A phenylalanine on a surface helix, with a hydrophobic pocket opening beside it, gives this target its most distinctive feature. The target is a DUF4174 domain-containing protein from Mariniradius, and the sequence used may be one domain of it. The binder is a small helical protein of 77 residues. All the structures and binding effects described here were computed with a structure prediction model, and none were measured in a laboratory.

Target sequence: MQWKNRVVVYFPEKGKSLEAKGLEEEMAELKLVWFNLDNDLKTNYPKPIHPDFVHSLKGKFDDVSPGSWVLLGLDGGIKLSGRGDPDWKLIFSTINSMPMRRAETKREIYF

Starting binder sequence: DEEEFLNLEDATPEEFKQKMLRFLRRMIRRERAKGKSRREIRRKVLNTFYFISFQFDVDEKLRREMKKRVLKLLREN

Co-folded model of the target and the binder:
């Protein structure tokens, strides 16, 4: 069993959408899945999302201020958060510092 | 923290299940000590299970089996 989906949630300001242009390769390497939590749930995840997860996500963030983002920890707690657009540099740095990510990287080096 | 309790990225499905149930049982005890209601604890535990299940891309068969065990854990604690 491996940690396969690292979750970032963005809560858009009116008329704004998530900007991730040019980051697709690094997001794939870090197994990062983003959600744009608007009227429609938008994501880079290529498969259907289980309803229980969607309901939990919406319930957890039902009163969050627009124009903010979070990086979820394993249990759905907030590992990192910020205002404005997602700070991708900080997010990527934080993920790369996680114990399970470091173990994952070492395996890639030795194969 | 919580990642350390789910350590070993190559855990078998059975090891993963047992580690998650241990983690959730500890969560129940912590929330009860804070004076949370059974309803609040159930919500937090189930939400945590759903977040972990997505993040580890748990297949539907294993997810259903684990959910049954989580619901049993909630009834018994």
């Amino acid at each position: 069993m491996q940690w396969k989906n690292r979750v970032v949630v963005y809560f858009p300001e009116k008329g704004k959408s998530l900007e991730a242009k040019g980051l697709e390769e690094e997001m794939a390497e870090l197994k990062l899945v983003w959600f744009n939590l608007d009227n429609d749930l938008k994501t880079n995840y290529p498969k259907p999302i289980h309803p229980d997860f969607v309901h939990s996500l919406k319930g957890k963030f039902d009163d969050v201020s627009p124009g903010s983002w979070v990086l979820l920890g394993l249990d759905g707690g907030i590992k990192l958060s910020g205002r404005g657009d997602p700070d991708w540099k900080l997010i990527f740095s934080t993920i790369n510092s996680m114990p399970m990510r470091r173990a994952e990287t070492k395996r890639e080096i030795y194969f | 923290d919580e990642e350390e309790f789910l350590n070993l990225e190559d855990a078998t499905p059975e090891e993963f299940k047992q580690k998650m149930l241990r983690f959730l049982r500890r969560m129940i005890r912590r929330e009860r000590a804070k004076g949370k209601s059974r309803r609040e604890i159930r919500r937090k535990v189930l939400n945590t299970f759903y977040f972990i299940s997505f993040q580890f891309d748990v297949d539907e068969k294993l997810r259903r089996e684990m959910k049954k065990r989580v619901l049993k854990l909630l009834r018994e604690n």

The phenylalanine is the target's F53. In the starting model, two phenylalanines from the binder's third helix met it. F54 packed on F53 and on N5, V7, V33, F35, Y45 and I49 of the target, while F51 covered F53, S56, L57, K60, D75 and G76. One turn or less along, the binder's F56 lay over M1, Q2, W3, L74 and M100, and Q55 bonded to the target strand around K4 and N5. Charged groups surrounded this greasy center. The binder's R63 and K67 faced the target's D52, D57 faced K47, and E9 and D10 faced R107.

The first round made the edit F54→V. F54 filled the pocket just described, and its backbone also hydrogen-bonded to N5. The edit ranked far worse, so the template was unchanged. V54 kept the backbone bond but packed only on F35, Y45 and F53, and D10 lost its contacts with Q2 and R107. The likely reason is size, since valine is too small to fill a space that had held a phenyl ring.

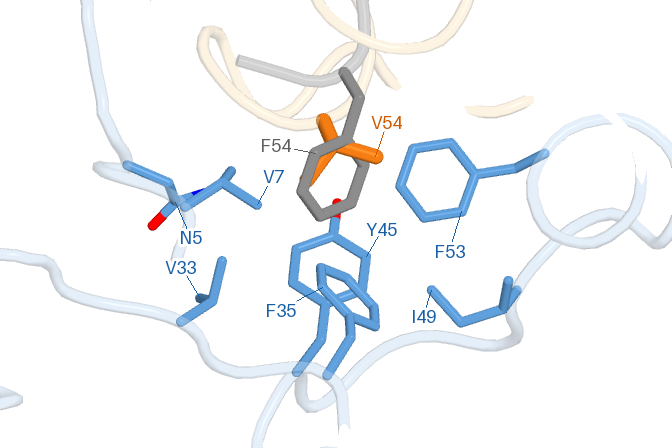
F54→V in close-up, with the old side chain gray, the new one orange and the target's N5, V7, V33, F35, Y45, I49 and F53 blue. Only one of the repeated predictions is pictured each time, with dashes for its possible hydrogen bonds; the description keeps to bonds found in a majority of the models.

The next round moved to the loop after the first helix, with D10→E. D10 hydrogen-bonded to the target's Q2 and formed a salt bridge with R107. The predicted effect was neutral, and the template stayed as it was. E10 kept the negative charge but made only slight contact with M1 and R107. Losing the two polar contacts without a penalty suggests that they added little to the predicted binding.

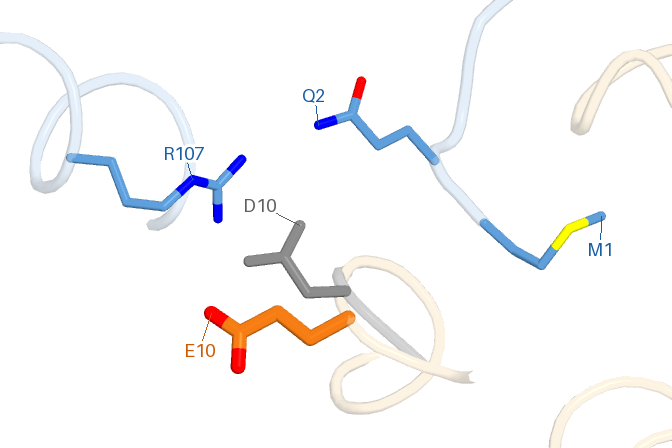
D10→E in close-up, with the target's M1, Q2 and R107.

Position 54 came up again with F54→Y, an edit that kept the aromatic ring and added a hydroxyl group. The old residue was the same pocket-filling phenylalanine. This edit was predicted to weaken binding greatly, and it was not carried forward. The model could not place Y54 with confidence, so its contacts cannot be read. A plausible reason is that the added hydroxyl, which is polar and takes up room, suits a mostly hydrophobic pocket poorly.

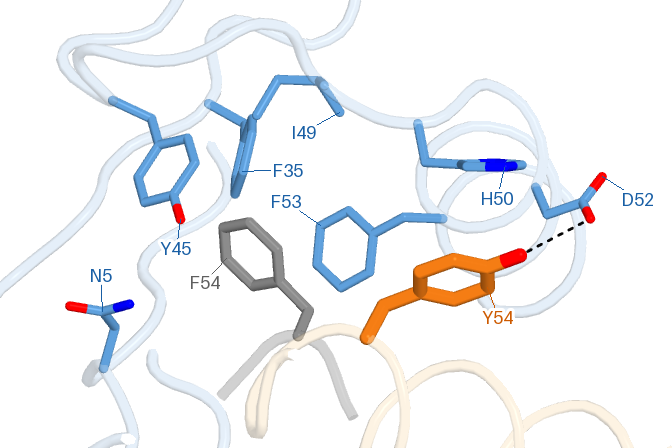
F54→Y in close-up, with the target's N5, F35, Y45, I49, H50, D52 and F53.

The following round edited the third helix at Y50→A. Y50 had packed on the target's D52, an acidic residue that also paired with the binder's R63 and K67. The edit ranked better and became the new template. A50 still packed on D52, while R63 no longer packed there but kept its salt bridge. The contacts do not show a clear gain. One inference is that a bulky aromatic ring was of little use beside a charged residue, and that a small side chain fitted more easily.

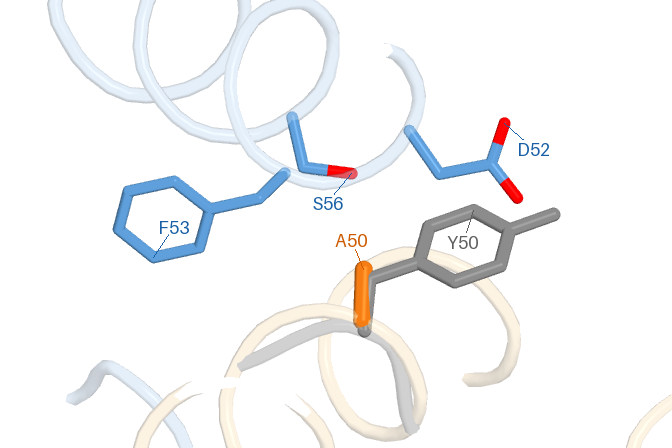
Y50→A in close-up, with the target's D52, F53 and S56.

With A50 in the template, the next edit was F56→W, near the end of the third helix. F56 packed on M1, Q2, W3, L74 and M100 of the target. The edit was expected to hurt, and the template held. W56 still packed on M1, Q2, W3 and M100 but lost L74. Nearby, T48 and F51 lost their packing on D75, though I52 gained some there. Tryptophan's larger ring system probably did not fit a site already well filled by phenylalanine.

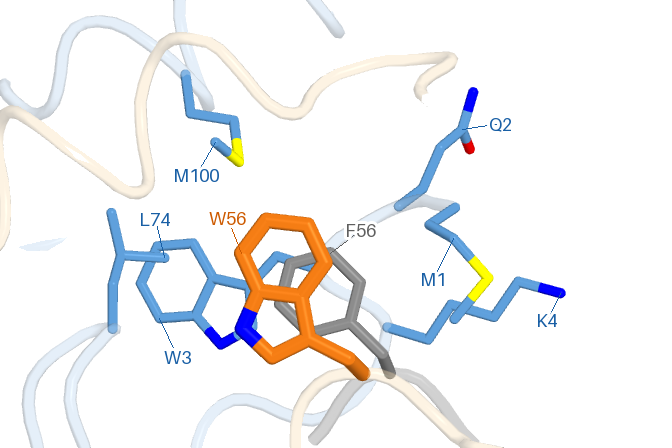
F56→W in close-up, with the target's M1, Q2, W3, K4, L74 and M100.

The round after that joined the same change to one in the loop, as A11→L/F56→W. A11 touched the target only through a hydrogen bond between its backbone and that of M1, and F56 had the contacts already listed. The pair was predicted to weaken binding, so neither edit was kept. L11 retained the backbone bond and added no listed contact, while W56 again lost L74. The result matches that of F56→W alone, so the larger residue at 11 brought no visible rescue, though its own effect was not isolated.

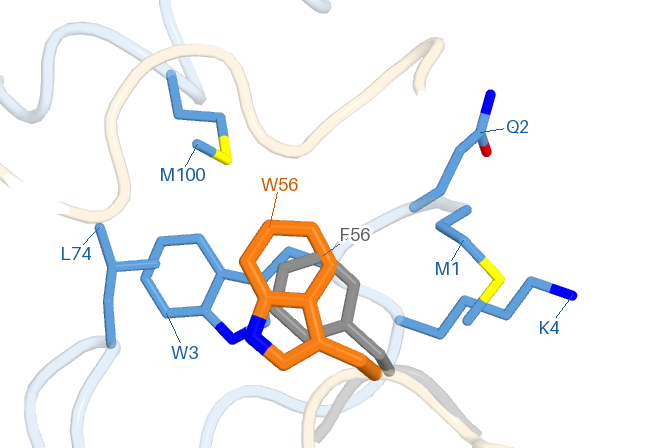
F56→W from the paired edit in close-up, with the target's M1, Q2, W3, K4, L74 and M100.

Position 11 was edited again in A11→I/E60→K. A11 still offered its backbone bond to M1, and E60, on the fourth helix, made only slight contact with the target's H50. The pair ranked level with the template, which was left alone. I11 kept the backbone bond, and K60 had no steady contact with the target. Because the listed bond at 11 comes from the backbone, a change of side chain there could plausibly pass with little effect. The two edits were not tested apart.

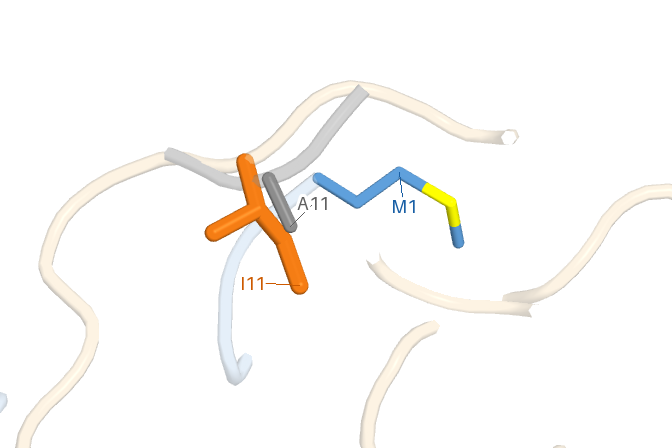
A11→I in close-up, with the target's M1.

Next came F51→G/R63→N. F51 was the broad hydrophobic contact over F53, S56, L57, K60, D75 and G76, while R63 hydrogen-bonded to H50, packed on it and formed a salt bridge with D52. The predicted effect was negative, and the template stayed. G51 was left with a faint contact to F53, and N63 with a faint one to H50. The binder's E2 picked up contacts with G73 and L74, but these did not make up the difference. Glycine has no side chain to cover the hydrophobic surface and asparagine has no charge to pair with D52, so either loss could have contributed.

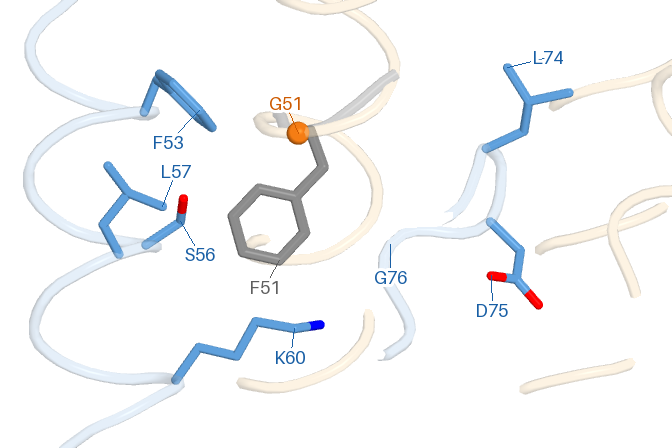
F51→G in close-up, with the target's F53, S56, L57, K60, L74, D75 and G76.

Both central phenylalanines changed in F51→T/F54→L. Between them they covered F53 from two sides, with F51 reaching toward G76 and F54 filling the pocket. The double edit ranked worse and was dropped. T51 packed only on G76. L54 kept its backbone bond to N5 but packed only on Y45 and F53. Both new side chains are smaller than phenylalanine, which probably left hydrophobic surface uncovered, but the round cannot divide the loss between them.

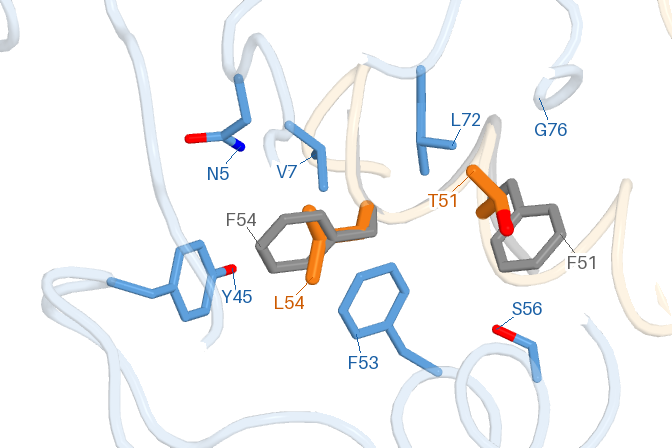
F51→T and F54→L in close-up, with the target's N5, V7, Y45, F53, S56, L72 and G76.

The next pair was N7→V/T48→S. N7, on the first helix, had no steady contact with the target, and T48, on the third, packed on D75. The pair made no real difference to the predicted binding, and the template was retained. V7 still touched nothing steadily. S48 kept its packing and gained a hydrogen bond to the backbone of D75. That extra bond came with no predicted benefit for the pair, a reminder that a new contact does not always bring a better ranking.

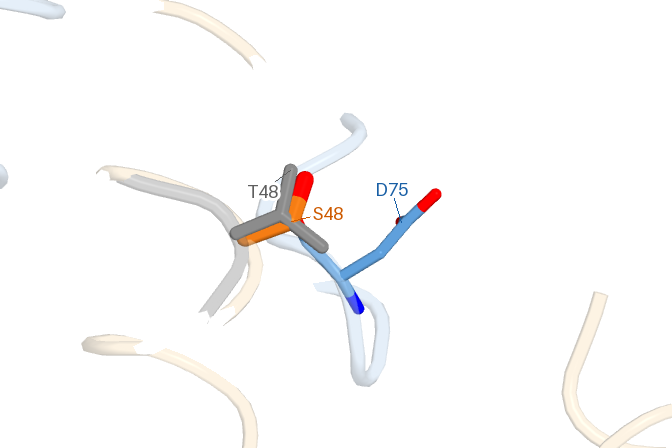
T48→S in close-up, with the target's D75.

A single edit followed on the fourth helix, R64→E. R64 had no steady contact with the target, although its neighbor R63 did. The outcome was about even with the template, which remained in place. E64 also stayed clear of the target, and R63 lost its hydrogen bond to H50. Reversing a charge probably mattered little here because the side chain does not take part in the interface.

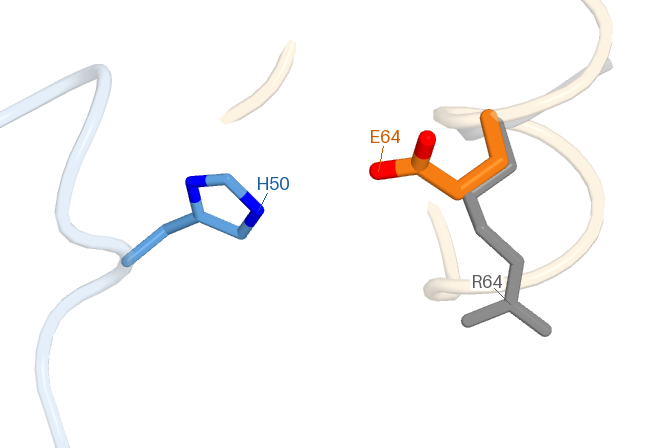
R64→E in close-up, with the target's H50.

The round after it tested L8→F, at the end of the first helix. L8 made only a slight contact with the target's M1. The edit was predicted to leave binding much as it was, and the template did not change. F8 made the same slight contact, so the larger ring found no new surface to cover.

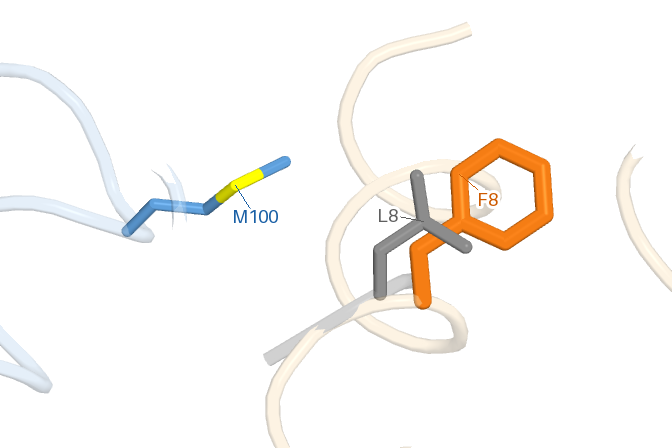
L8→F in close-up, with the target's M100.

Two positions on the third helix then changed together, as A50→V/F54→D. A50 packed on D52, and F54 filled the hydrophobic pocket. The pair was predicted to weaken binding severely and was rejected. Neither new side chain could be placed with confidence. A charged aspartate is a poor match for a hydrophobic pocket, which probably explains much of the loss, but the share due to V50 is unknown.

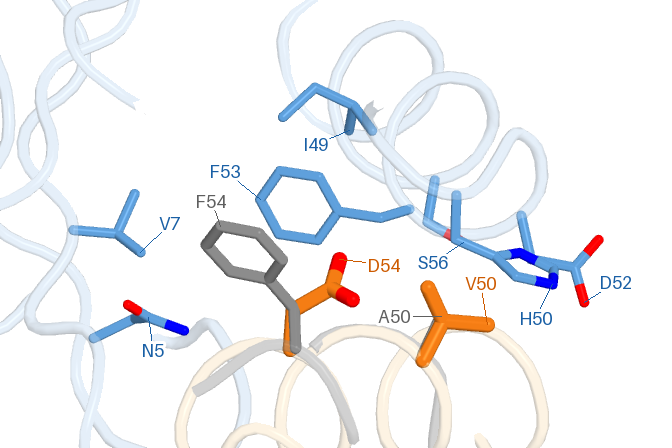
F54→D and A50→V in close-up, laid onto the earlier design's pose, with the target's N5, V7, I49, H50, D52, F53 and S56.

F56 was edited once more in F56→H/E60→S. F56 packed on M1, Q2, W3, L74 and M100, and E60 lightly touched H50. The pair ranked far worse, and the template was kept. H56 packed only on Q2, W3 and L74, and S60 had no steady contact. Histidine is smaller and more polar than phenylalanine, so it probably covered this hydrophobic patch less well, although the two edits were not separated.

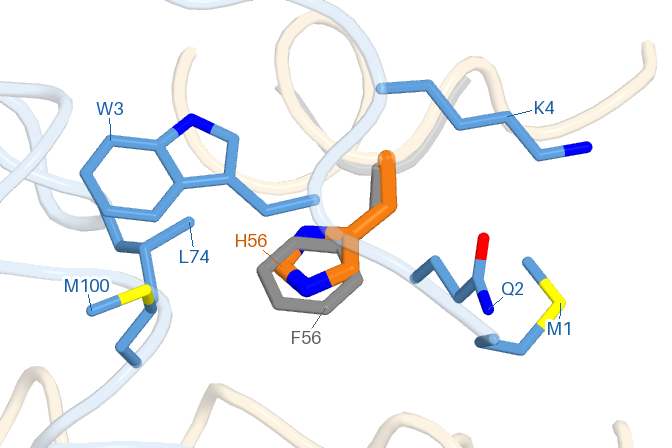
F56→H in close-up, with the target's M1, Q2, W3, K4, L74 and M100.

The next round returned to the loop with E9→P. E9 formed a salt bridge with the target's R107. The predicted effect was negligible, and the template carried on unaltered. P9 made no steady contact, and the neighboring D10 lost its backbone bond to M1. The salt bridge therefore seems to have counted for little in the prediction.

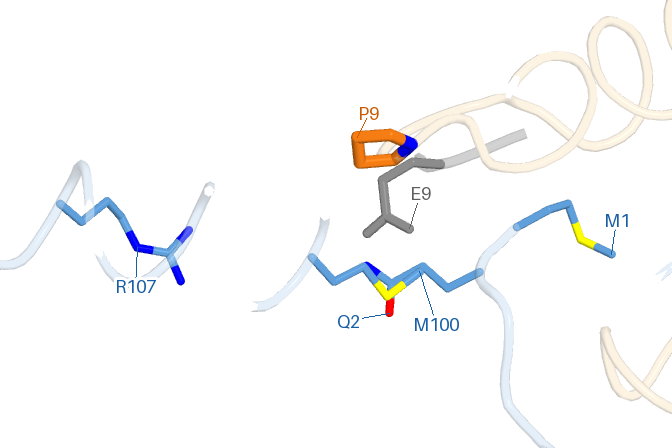
E9→P in close-up, with the target's M1, Q2, M100 and R107.

The same residue was then edited as E9→A, again removing the charge that faced R107. This too ranked about the same, with no change of template. A9 packed on M100 instead, while D57, some distance away, lost its hydrogen bond to Y45. As with proline, the missing salt bridge brought no clear penalty.

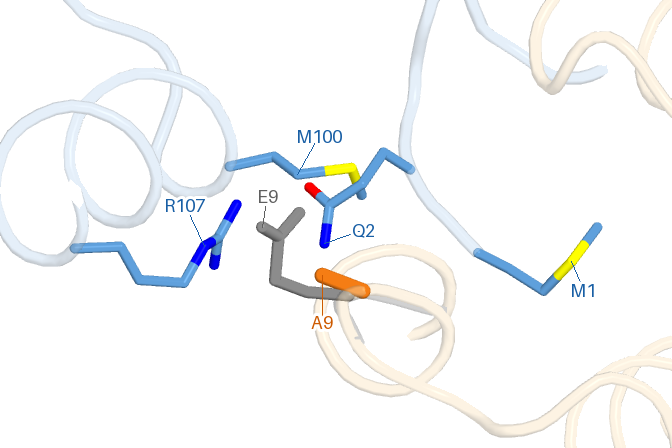
E9→A in close-up, with the target's M1, Q2, M100 and R107.

Another paired round made N47→D/R63→H. N47 hydrogen-bonded to and packed on the target's S56, while R63 contacted H50 and formed its salt bridge with D52. The pair was predicted to strengthen binding and became the new template. D47 kept both contacts with S56. H63 packed on H50 and D52 and hydrogen-bonded to D52. Histidine's ring can both pack and hydrogen-bond, which may suit this spot, but the round does not show which edit brought the gain.

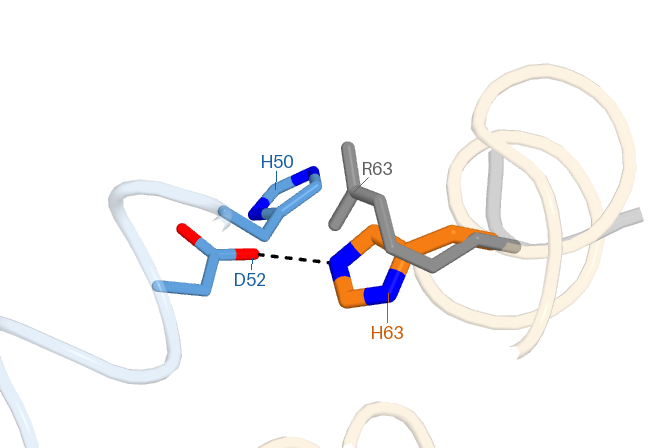
R63→H in close-up, with the target's H50 and D52.

L8→F was then repeated on this new template. L8 still had only its slight contact with M1. Once more the ranking hardly moved, and the edit was not adopted. F8 touched M1 as lightly as leucine had, in keeping with a position at the margin of the interface.

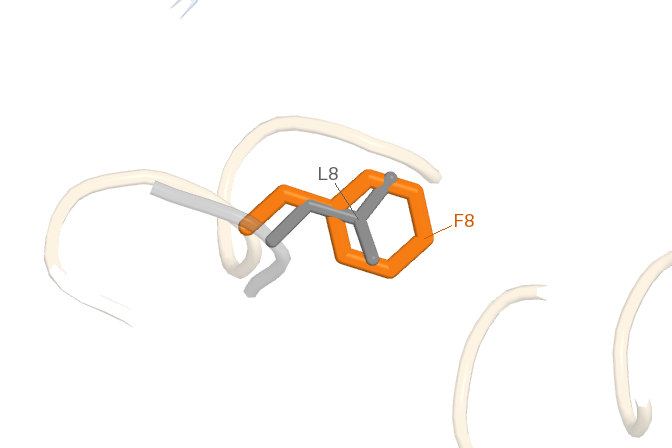
L8→F in close-up, with no target residue close enough to be drawn.

That was the last round. The best design overall was therefore the template carrying Y50→A and N47→D/R63→H, which ranked better than the starting binder.

Final binder sequence: DEEEFLNLEDATPEEFKQKMLRFLRRMIRRERAKGKSRREIRRKVLDTFAFISFQFDVDEKLHREMKKRVLKLLREN

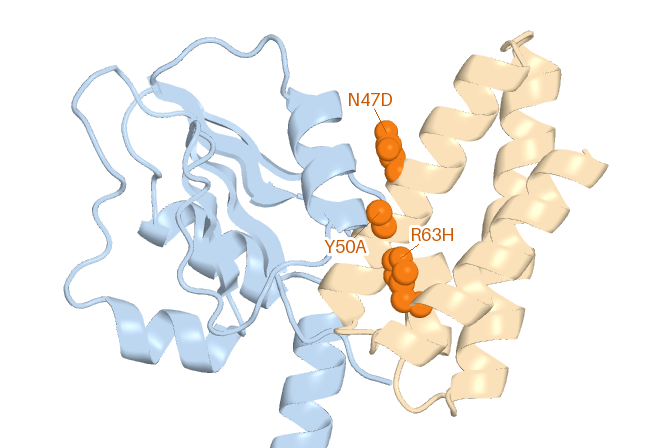
The whole final complex, with the target pale blue, the binder pale orange and the side chains that differ from the start shown as orange spheres.

The predictions favor a binder that places phenylalanine at 54, in the pocket beside the target's F53. Valine and tyrosine each ranked far worse there alone, and leucine and aspartate did poorly in pairs. Phenylalanine is also favored at 56, over M1, W3 and L74, since tryptophan ranked worse by itself and histidine did so in a pair. A large hydrophobic side chain appears to suit 51, although glycine and threonine were tried there only alongside other edits. Near D52, the predictions prefer alanine to tyrosine at 50, and they favor aspartate at 47 with histidine at 63 as a pair. At the edge, positions 8, 9, 10 and 64 tolerated the single edits tried, so contacts there look less important. Q55, D57 and K67 kept polar or charged contacts in the final model but were never edited, so their importance is untested. What to avoid, on this evidence, is a small or polar side chain in the central pocket, or a bulkier ring where phenylalanine already fits.